Nanobody substitutions against Immunity protein 35

The target was Immunity protein 35 from Pelagibius litoralis, possibly a single domain of it: MPHDPKILERLRDATAALTRLERGEEPSPEELKAAPKLDWWYLTEHHGALALGGVVTGHPTLPEGAHIYTSCLLWVAEDQRAARTLSRFYRLGTPLDDVLATKN

The starting nanobody, numbered sequentially along its chain rather than by an antibody scheme, was: QVQLQESGGGLVQAGGSLRLSCAASGSIGSIYIMGWYRQAPGKQRELVAAIISDGNTKYANSVKGRFTISRDNAANTVYLQMNSLKPEDTAVYYCNVVDLPRLLRPKDYWGQGTQVTVSS

Here is the predicted structure of the unmutated complex.
């Protein structure tokens, strides 16, 4: 299993975010502006954990338009416009199921 | 441009099996989705099955447990194994491929369709 040398930092940041979200707070506009966007997204399993798959834009280290799997999925907004993984927030665009259904 | 070639359709008795194939060729970027849609006379085209580049699959409820989608990534070919066929499966089956060129918007490609007829 790959070692994440910043795992403690990621867990601390994710715990802080989840604490706010559990109180009913939404991600701030600044957090969402900084977040990459996933389109054609879907729930999946990656390295034995729940994750999102999708096509990403605005990711700090990955190419524009790449198909990715996220780190462990921790939270999804009720309106499905945002999610939090272990590593970061994502903005969520069009779900894959909608893409598949619109090809009538 | 991507070209799709479907094969494997035909006439079969209820309870029988067919295997559809669809090969993609041409100027292929990175195939994201391959799948099968079907259209019976007087009805809208509906999703039958799709397979995503990571191997995740989606099926219409009416075919779950009877149909299996699979792909050969090296050959850019998708298959639909159709078992326990029923007369209501009668339709033209269309291959669909979504290609993700790195610098371009996703592009949908469609086959010409192959007829599947299930007699009672």
């Amino acid at each position: 299993m790959p070692h994440d040398p910043k795992i403690l930092e990621r867990l601390r940041d994710a715990t802080a975010a989840l604490t706010r979200l559990e109180r009913g707070e939404e991600p701030s506009p600044e957090e969402l502006k900084a977040a990459p966007k996933l389109d054609w997204w879907y729930l999946t399993e990656h390295h034995g954990a729940l994750a999102l798959g999708g096509v990403v834009t605005g990711h700090p280290t990955l190419p524009e338009g790449a198909h990715i799997y996220t780190s462990c999925l921790l939270w999804v907004a009720e309106d499905q416009r945002a999610a939090r993984t272990l590593s970061r927030f994502y903005r969520l665009g069009t779900p894959l199921d909608d893409v598949l259904a619109t090809k009538n | 441009q991507v070209q799709l070639q479907e094969s494997g359709g035909g006439l079969v008795q209820a309870g029988g099996s067919l295997r559809l194939s669809c090969a993609a060729s041409g100027s292929i970027g990175s195939i994201y989705i391959m799948g099968w849609y079907r259209q019976a006379p007087g009805k809208q085209r509906e999703l039958v099955a799709a397979i995503i580049s990571d191997g995740n699959t989606k099926y219409a409820n009416s075919v779950k447990g009877r149909f299996t989608i699979s792909r050969d990534n090296a050959a850019n070919t998708v298959y639909l194994q159709m078992n326990s066929l029923k007369p209501e499966d009668t339709a033209v089956y269309y291959c669909n491929v979504v290609d993700l060129p790195r610098l371009l918007r996703p592009k949908d490609y469609w086959g010409q369709g192959t007829q599947v007829t299930v007699s009672s």

The structures and binding outcomes that follow were all computed, with no affinity measurements behind them.

The first design made the substitution I31F in the binder's CDR1, and it brought a predicted gain in binding. The isoleucine had made no lasting contact, whereas the phenylalanine lay against the target's W40, Y42, V55 and H67. A broad, flat ring presumably suited this largely aromatic patch better than a shorter, branched side chain. The pose also shifted: the binder's R102 reached the target's G65, while its R45, N96 and V98 lost their packing against the target's N104, K103 and W40, respectively. This design became the incumbent, the best so far and the basis for further substitutions.

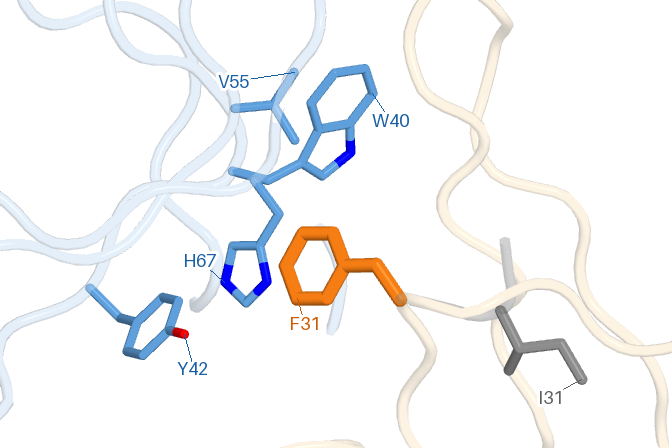
I31F is shown beside the target's W40, Y42, V55 and H67, with the old side chain in gray, the new one in orange and target residues in blue. Here and below, any dashes link polar atoms that lie close in one sampled model; some don't hold up in repeat predictions, and the text doesn't count them.

Next came P106T in CDR3, which was predicted to bind more weakly than the incumbent. The proline had rested on the target's W40 and V99. Threonine kept only W40, and the binder's F31 also lost touch with the target's Y42. Proline offers a nonpolar ring and restricts the backbone, so the substitution may have cost both packing and loop shape. The proline stayed.

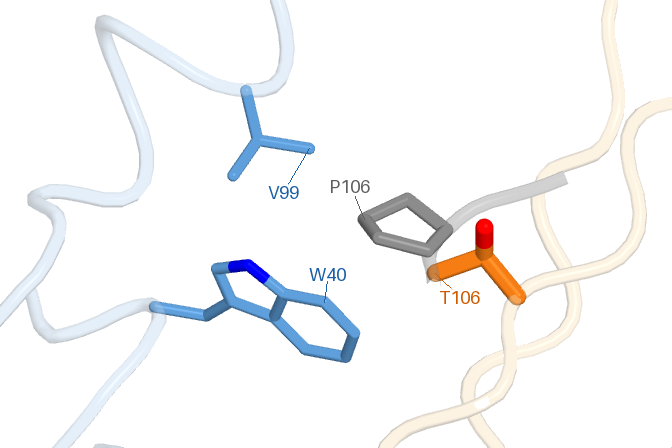
P106T is shown with the target's W40 and V99.

P106N, at the same position, gave a predicted loss as well. Like threonine, asparagine stayed against the target's W40 but left V99, this time with no changes noted elsewhere. The shared result suggested that a small polar side chain was a poor stand-in for proline between these hydrophobic residues, and the incumbent stood.

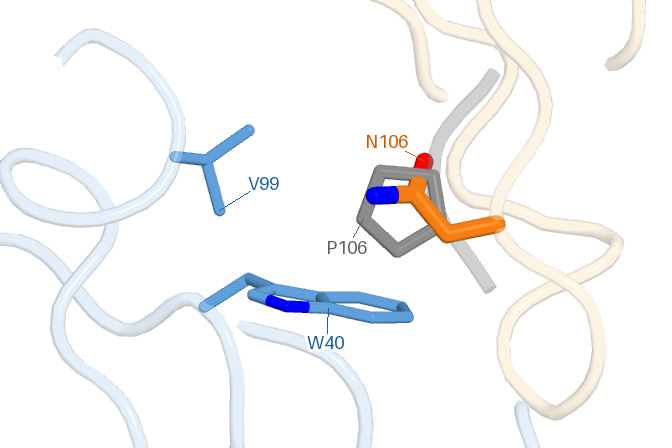
The target's W40 and V99 appear alongside P106N.

With R102Q, also in CDR3, predicted binding was essentially unchanged. Arginine had hydrogen-bonded to the backbone of the target's E64 and leaned on G65. Glutamine still leaned on G65 and made its hydrogen bond to that residue's backbone instead. One polar contact had replaced another, and the positive charge appeared to add little. The substitution was not kept.

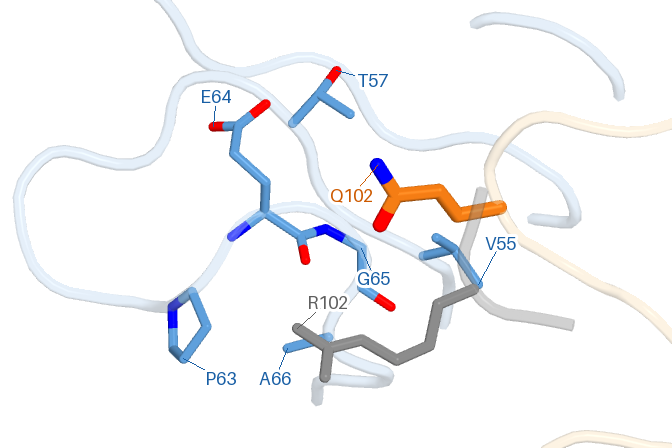
R102Q is shown near target residues including P63, E64, G65 and A66.

In CDR2, I52V likewise made no appreciable difference to predicted binding. Isoleucine had sat against the target's Y42 and L96, which valine, one carbon shorter, only grazed. The binder's N56 also lost a hydrogen bond to the target's T44. One might have expected a penalty from those changes, so the contacts did not fully account for the result. The incumbent retained isoleucine.

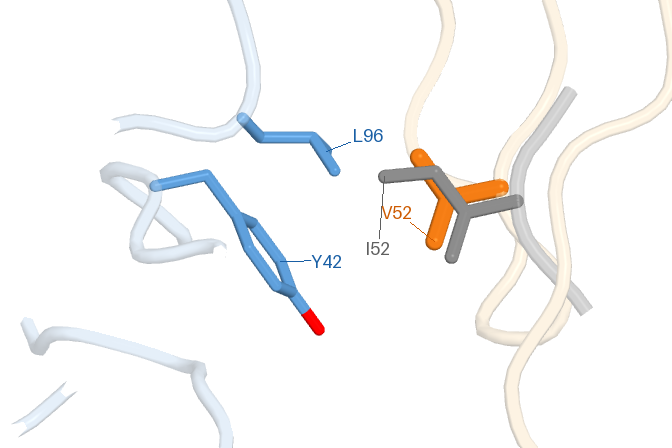
I52V is shown with the target's Y42 and L96.

F31H returned to CDR1 and produced a large predicted loss. Phenylalanine had covered the target's W40, Y42, V55 and H67, but with histidine no reliable pose emerged, so there were no new contacts to interpret. Histidine is aromatic too, though smaller and much more polar. The likely lesson was that this patch needed hydrophobic surface as well as a ring. F31 remained.

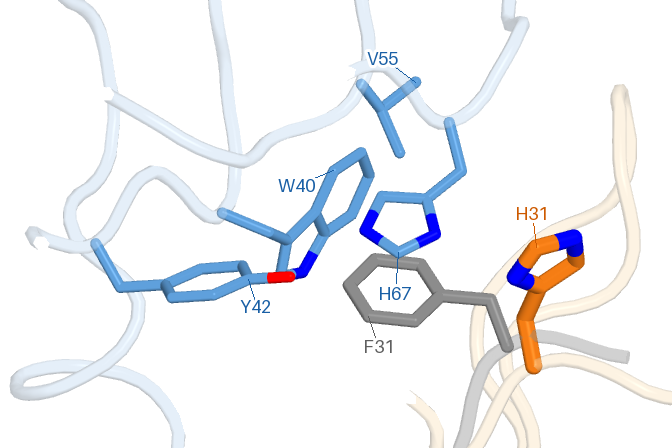
F31H, laid onto the earlier design's pose, is shown with the target's W40, Y42, V55 and H67.

The design carrying P106R in CDR3 was predicted to bind more weakly. Arginine gave up the proline's contacts with the target's W40 and V99 and brought a positive charge close to the target's K103. The binder's L104 picked up W40 and V55, but its D108 no longer packed against K103. Repulsion may have contributed, although what all three proline replacements shared was the loss of the rigid ring and its contact with V99. Proline was again retained.

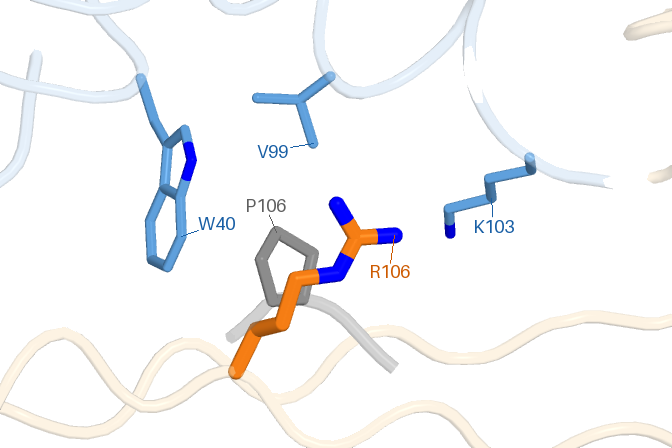
P106R is shown with the target's W40, V99 and K103.

Two residues along the loop, D108E led to a large predicted loss. The aspartate had lain against the target's K103 and formed a salt bridge with it. Glutamate preserves the charge and adds only a methylene group, yet this design could not be placed on the target with confidence. Perhaps the salt bridge or the loop's shape depended on the shorter side chain, but without a dependable pose that remained a conjecture. The aspartate stayed.

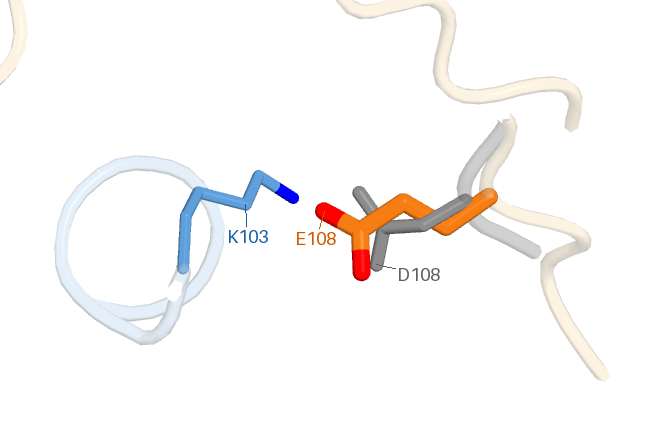
D108E, laid onto the earlier design's pose, is shown with the target's K103.

For the neighboring CDR3 substitution, K107I, the prediction was tighter binding. Neither lysine nor isoleucine made a persistent contact with the target, so the contacts offered no explanation. A branched residue might have steadied the loop, or removing a positive charge might have helped indirectly. This design became the incumbent, carrying I31F and K107I.

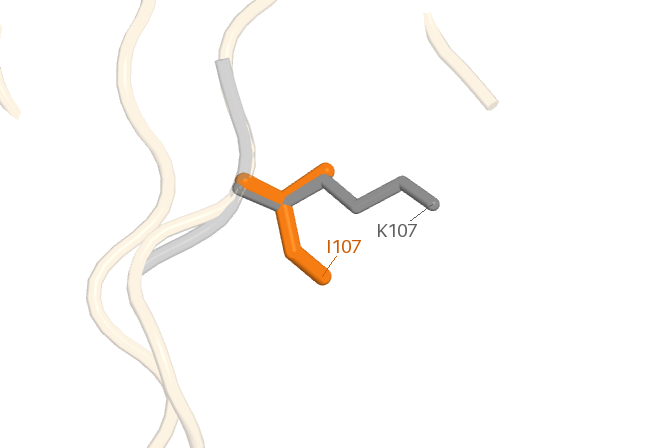
K107I is shown with no target residue near enough to be drawn.

A predicted loss followed D54S in CDR2. Aspartate had hydrogen-bonded to the target's Y42 and Y69 and also packed against Y69. Serine kept the hydrogen bonds but not the packing. Elsewhere, the binder's F31 lost contact with Y42, while its N96 gained a hydrogen bond to the target's K103. A carboxylate is generally a stronger acceptor for tyrosine hydroxyls than serine is, so the same partners may have been held less firmly. D54 was kept.

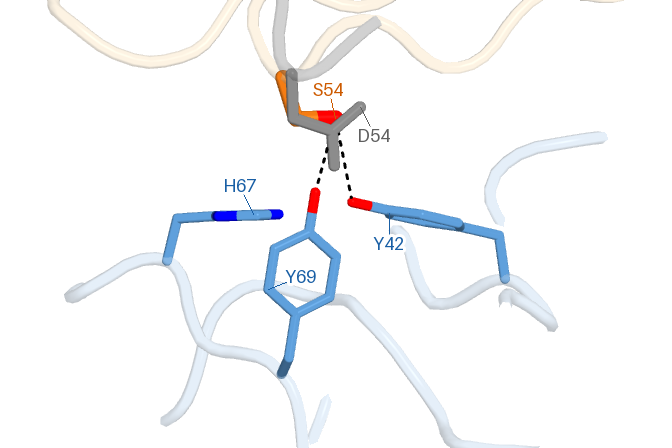
D54S is shown with the target's Y42, H67 and Y69.

K58N, also in CDR2, was predicted to weaken binding. Lysine had formed a salt bridge with the target's D97 while resting against the target's L100, both on a helix. Asparagine still touched that leucine and hydrogen-bonded to D97. With the partners preserved, the probable cost was the exchange of a charge pair for a neutral hydrogen bond. The incumbent kept its lysine.

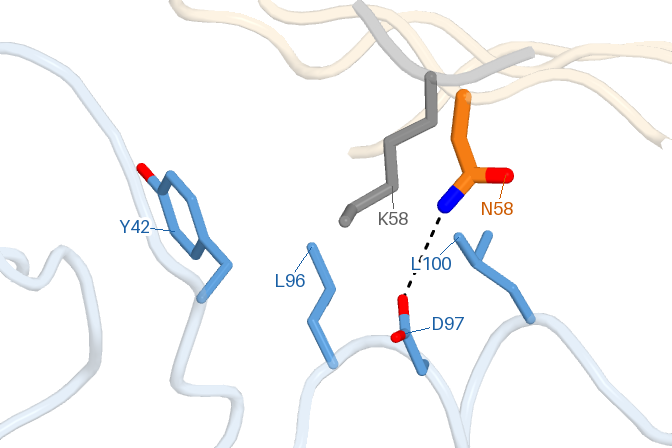
K58N is shown with the target's Y42, L96, D97 and L100.

The CDR1 substitution F31R was predicted to bind much more weakly. In place of the phenylalanine's packing on the target's W40, Y42, V55 and H67, arginine formed a salt bridge with the target's D97, and the nanobody adopted a different pose. That new charge pair apparently could not make up for abandoning the aromatic patch. As with histidine, a more polar residue served poorly here, and the design was set aside.

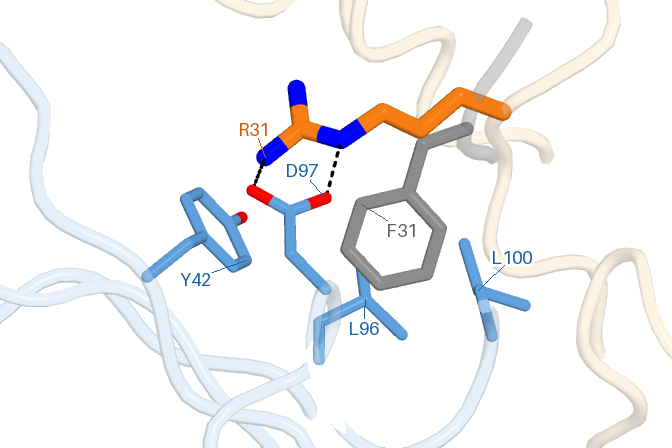
F31R is shown with the target's Y42, L96, D97 and L100, with the old binder laid onto the new pose.

R102G removed a CDR3 side chain altogether and yielded a predicted gain. The arginine's hydrogen bond to the backbone of the target's E64 and its contact with G65 disappeared, and the glycine's own backbone hydrogen-bonded to the target's W40. Since glutamine had changed little, losing the charge was unlikely to be the whole reason. Glycine's small size and backbone freedom may have let the loop settle differently. R102G joined I31F and K107I in the incumbent.

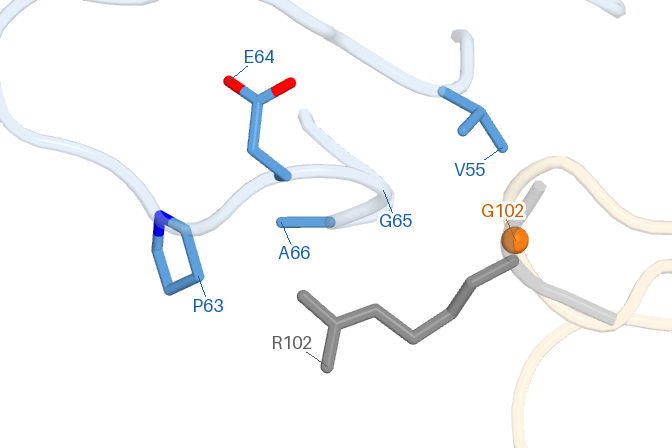
R102G is shown with the target's V55, P63, E64, G65 and A66.

Back in CDR2, K58I caused a large predicted loss. The salt bridge to the target's D97 vanished, and isoleucine merely brushed the target's L96 and L100, whereas lysine had packed against the latter. Together with the asparagine result, this suggested an order of preference: a positive charge for D97, then a neutral hydrogen bond, and lastly a nonpolar group. Lysine stayed.

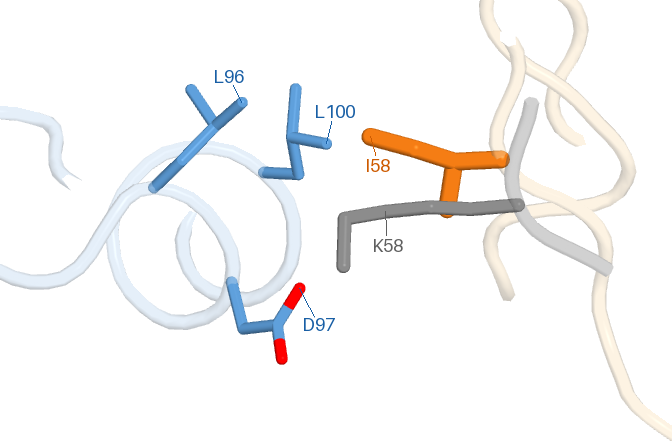
K58I is shown with the target's L96, D97 and L100.

With I33V in CDR1, the nanobody was predicted to bind more tightly. Valine packed against the target's L96 and L100 just as isoleucine had, and the only other change was that the binder's A50 lost contact with the target's L100. The contacts did not explain the gain, though a slightly smaller hydrophobic residue may have fitted more comfortably against the helix. The incumbent now carried I33V along with its three earlier substitutions.

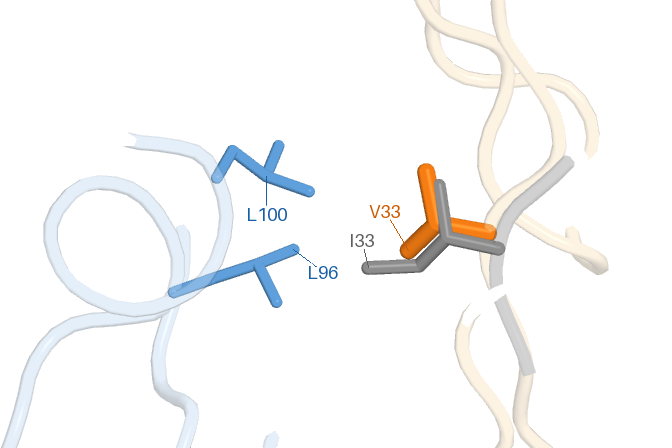
I33V is shown with the target's L96 and L100.

N56S in CDR2 left predicted binding about where it had been. Asparagine had only skimmed the target's L43 and T44. Serine hydrogen-bonded to T44, and the binder's D54 gained a hydrogen bond to it too. Such bonds can be worth little when they simply replace bonds to water, which may have been the case here. The substitution was not carried forward.

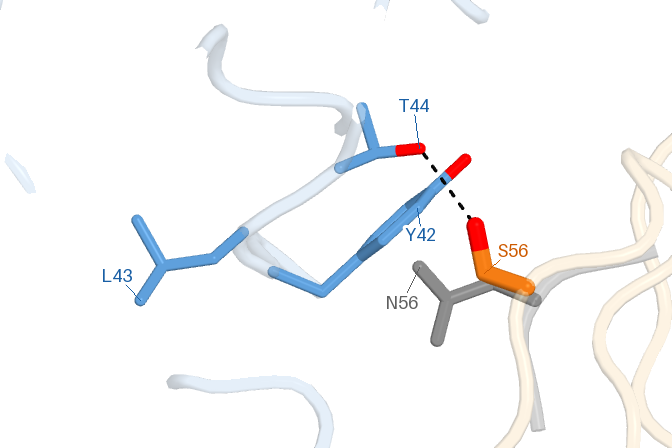
N56S is shown with the target's Y42, L43 and T44.

V33W placed the largest side chain at that CDR1 position, and the predicted loss was large. Valine had nestled against the target's L96 and L100, while the tryptophan design had no trustworthy pose. Crowding was a plausible cause and agreed with the preference for valine over isoleucine, although no clash could be established. The incumbent kept valine.

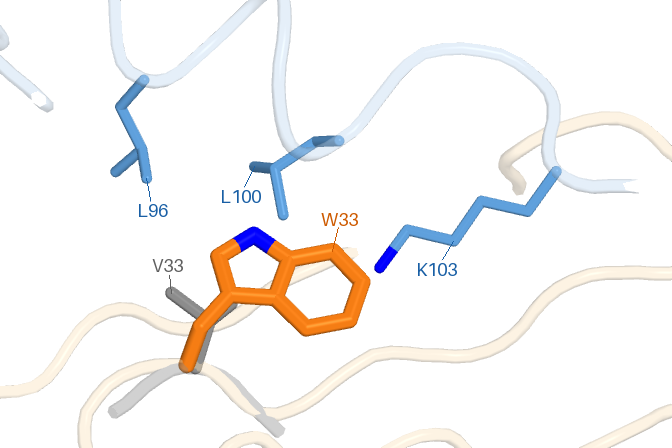
V33W, laid onto the earlier design's pose, is shown with the target's L96, L100 and K103.

Changing the binder's own L100 in CDR3, through L100D, gave a design predicted to bind far more weakly. The leucine had packed against the target's W40, whereas aspartate made only glancing contact with the target's G65 and H67. The binder's F31 also lost W40, Y42 and V55. Its neighbor Y32 took up packing on W40 and V55 and hydrogen-bonded to the W40 backbone. A charge in place of the leucine seemed to have disrupted the wider hydrophobic cluster, and the leucine was retained.

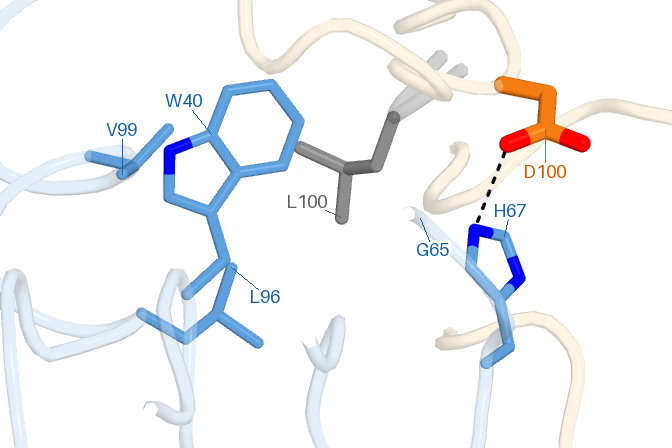
The binder's L100D is shown with the target's W40, G65, H67, L96 and V99.

F31G in CDR1 resulted in a large predicted loss. Glycine made no stable contact where phenylalanine had met the target's W40, Y42, V55 and H67. The binder's Y32 gained a hydrogen bond to the W40 backbone and packing on H67, and its A50 regained the target's L100, but these evidently did not compensate. Isoleucine, histidine, arginine and glycine had all fared worse than phenylalanine, consistent with a need for a large nonpolar ring. The incumbent was unchanged.

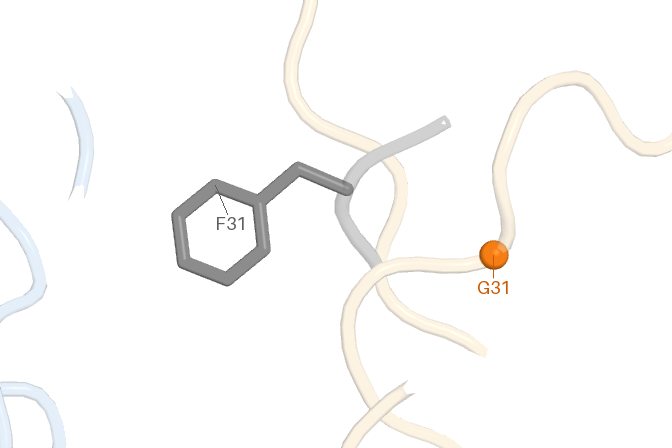
F31G is shown with the old binder laid onto the new pose and no target residue near enough to be drawn.

The best design overall therefore combined I31F, I33V, R102G and K107I. It had a confidently modelled interface and was predicted to bind much more tightly than the starting nanobody. Its sequence was: QVQLQESGGGLVQAGGSLRLSCAASGSIGSFYVMGWYRQAPGKQRELVAAIISDGNTKYANSVKGRFTISRDNAANTVYLQMNSLKPEDTAVYYCNVVDLPGLLRPIDYWGQGTQVTVSS

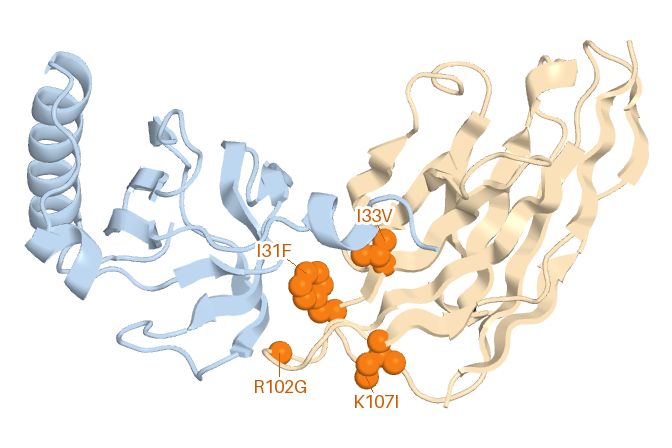
The whole final complex is shown with the target in pale blue, the binder in pale orange and the side chains that differ from the start as orange spheres.

Taken together, the predictions favored hydrophobic cover for the target's W40 and the adjoining strand residues Y42, V55 and H67. Phenylalanine at binder position 31 spanned that patch, leucine at 100 lay on W40, and proline at 106 linked W40 to the target's V99. Against the target's helical L96 and L100, they favored a compact hydrophobic residue, valine, at binder position 33. Isoleucine at 52 met the target's Y42 and L96, though valine did about as well.

Among the polar contacts, the predictions favored aspartate at binder position 54 for the target's Y42 and Y69, lysine at 58 for its D97, and aspartate at 108 for its K103. The binder's Y37, N96 and W110 also met K103 but were never varied. In CDR3, glycine at 102 and isoleucine at 107 were preferred, possibly through loop shape, since neither held a steady target contact in the final model. The changes to avoid, by these predictions, were polar or charged replacements at binder positions 31, 100 and 106, glycine at 31, great bulk at 33, loss of the charge at 54 or 58, and a longer acid at 108.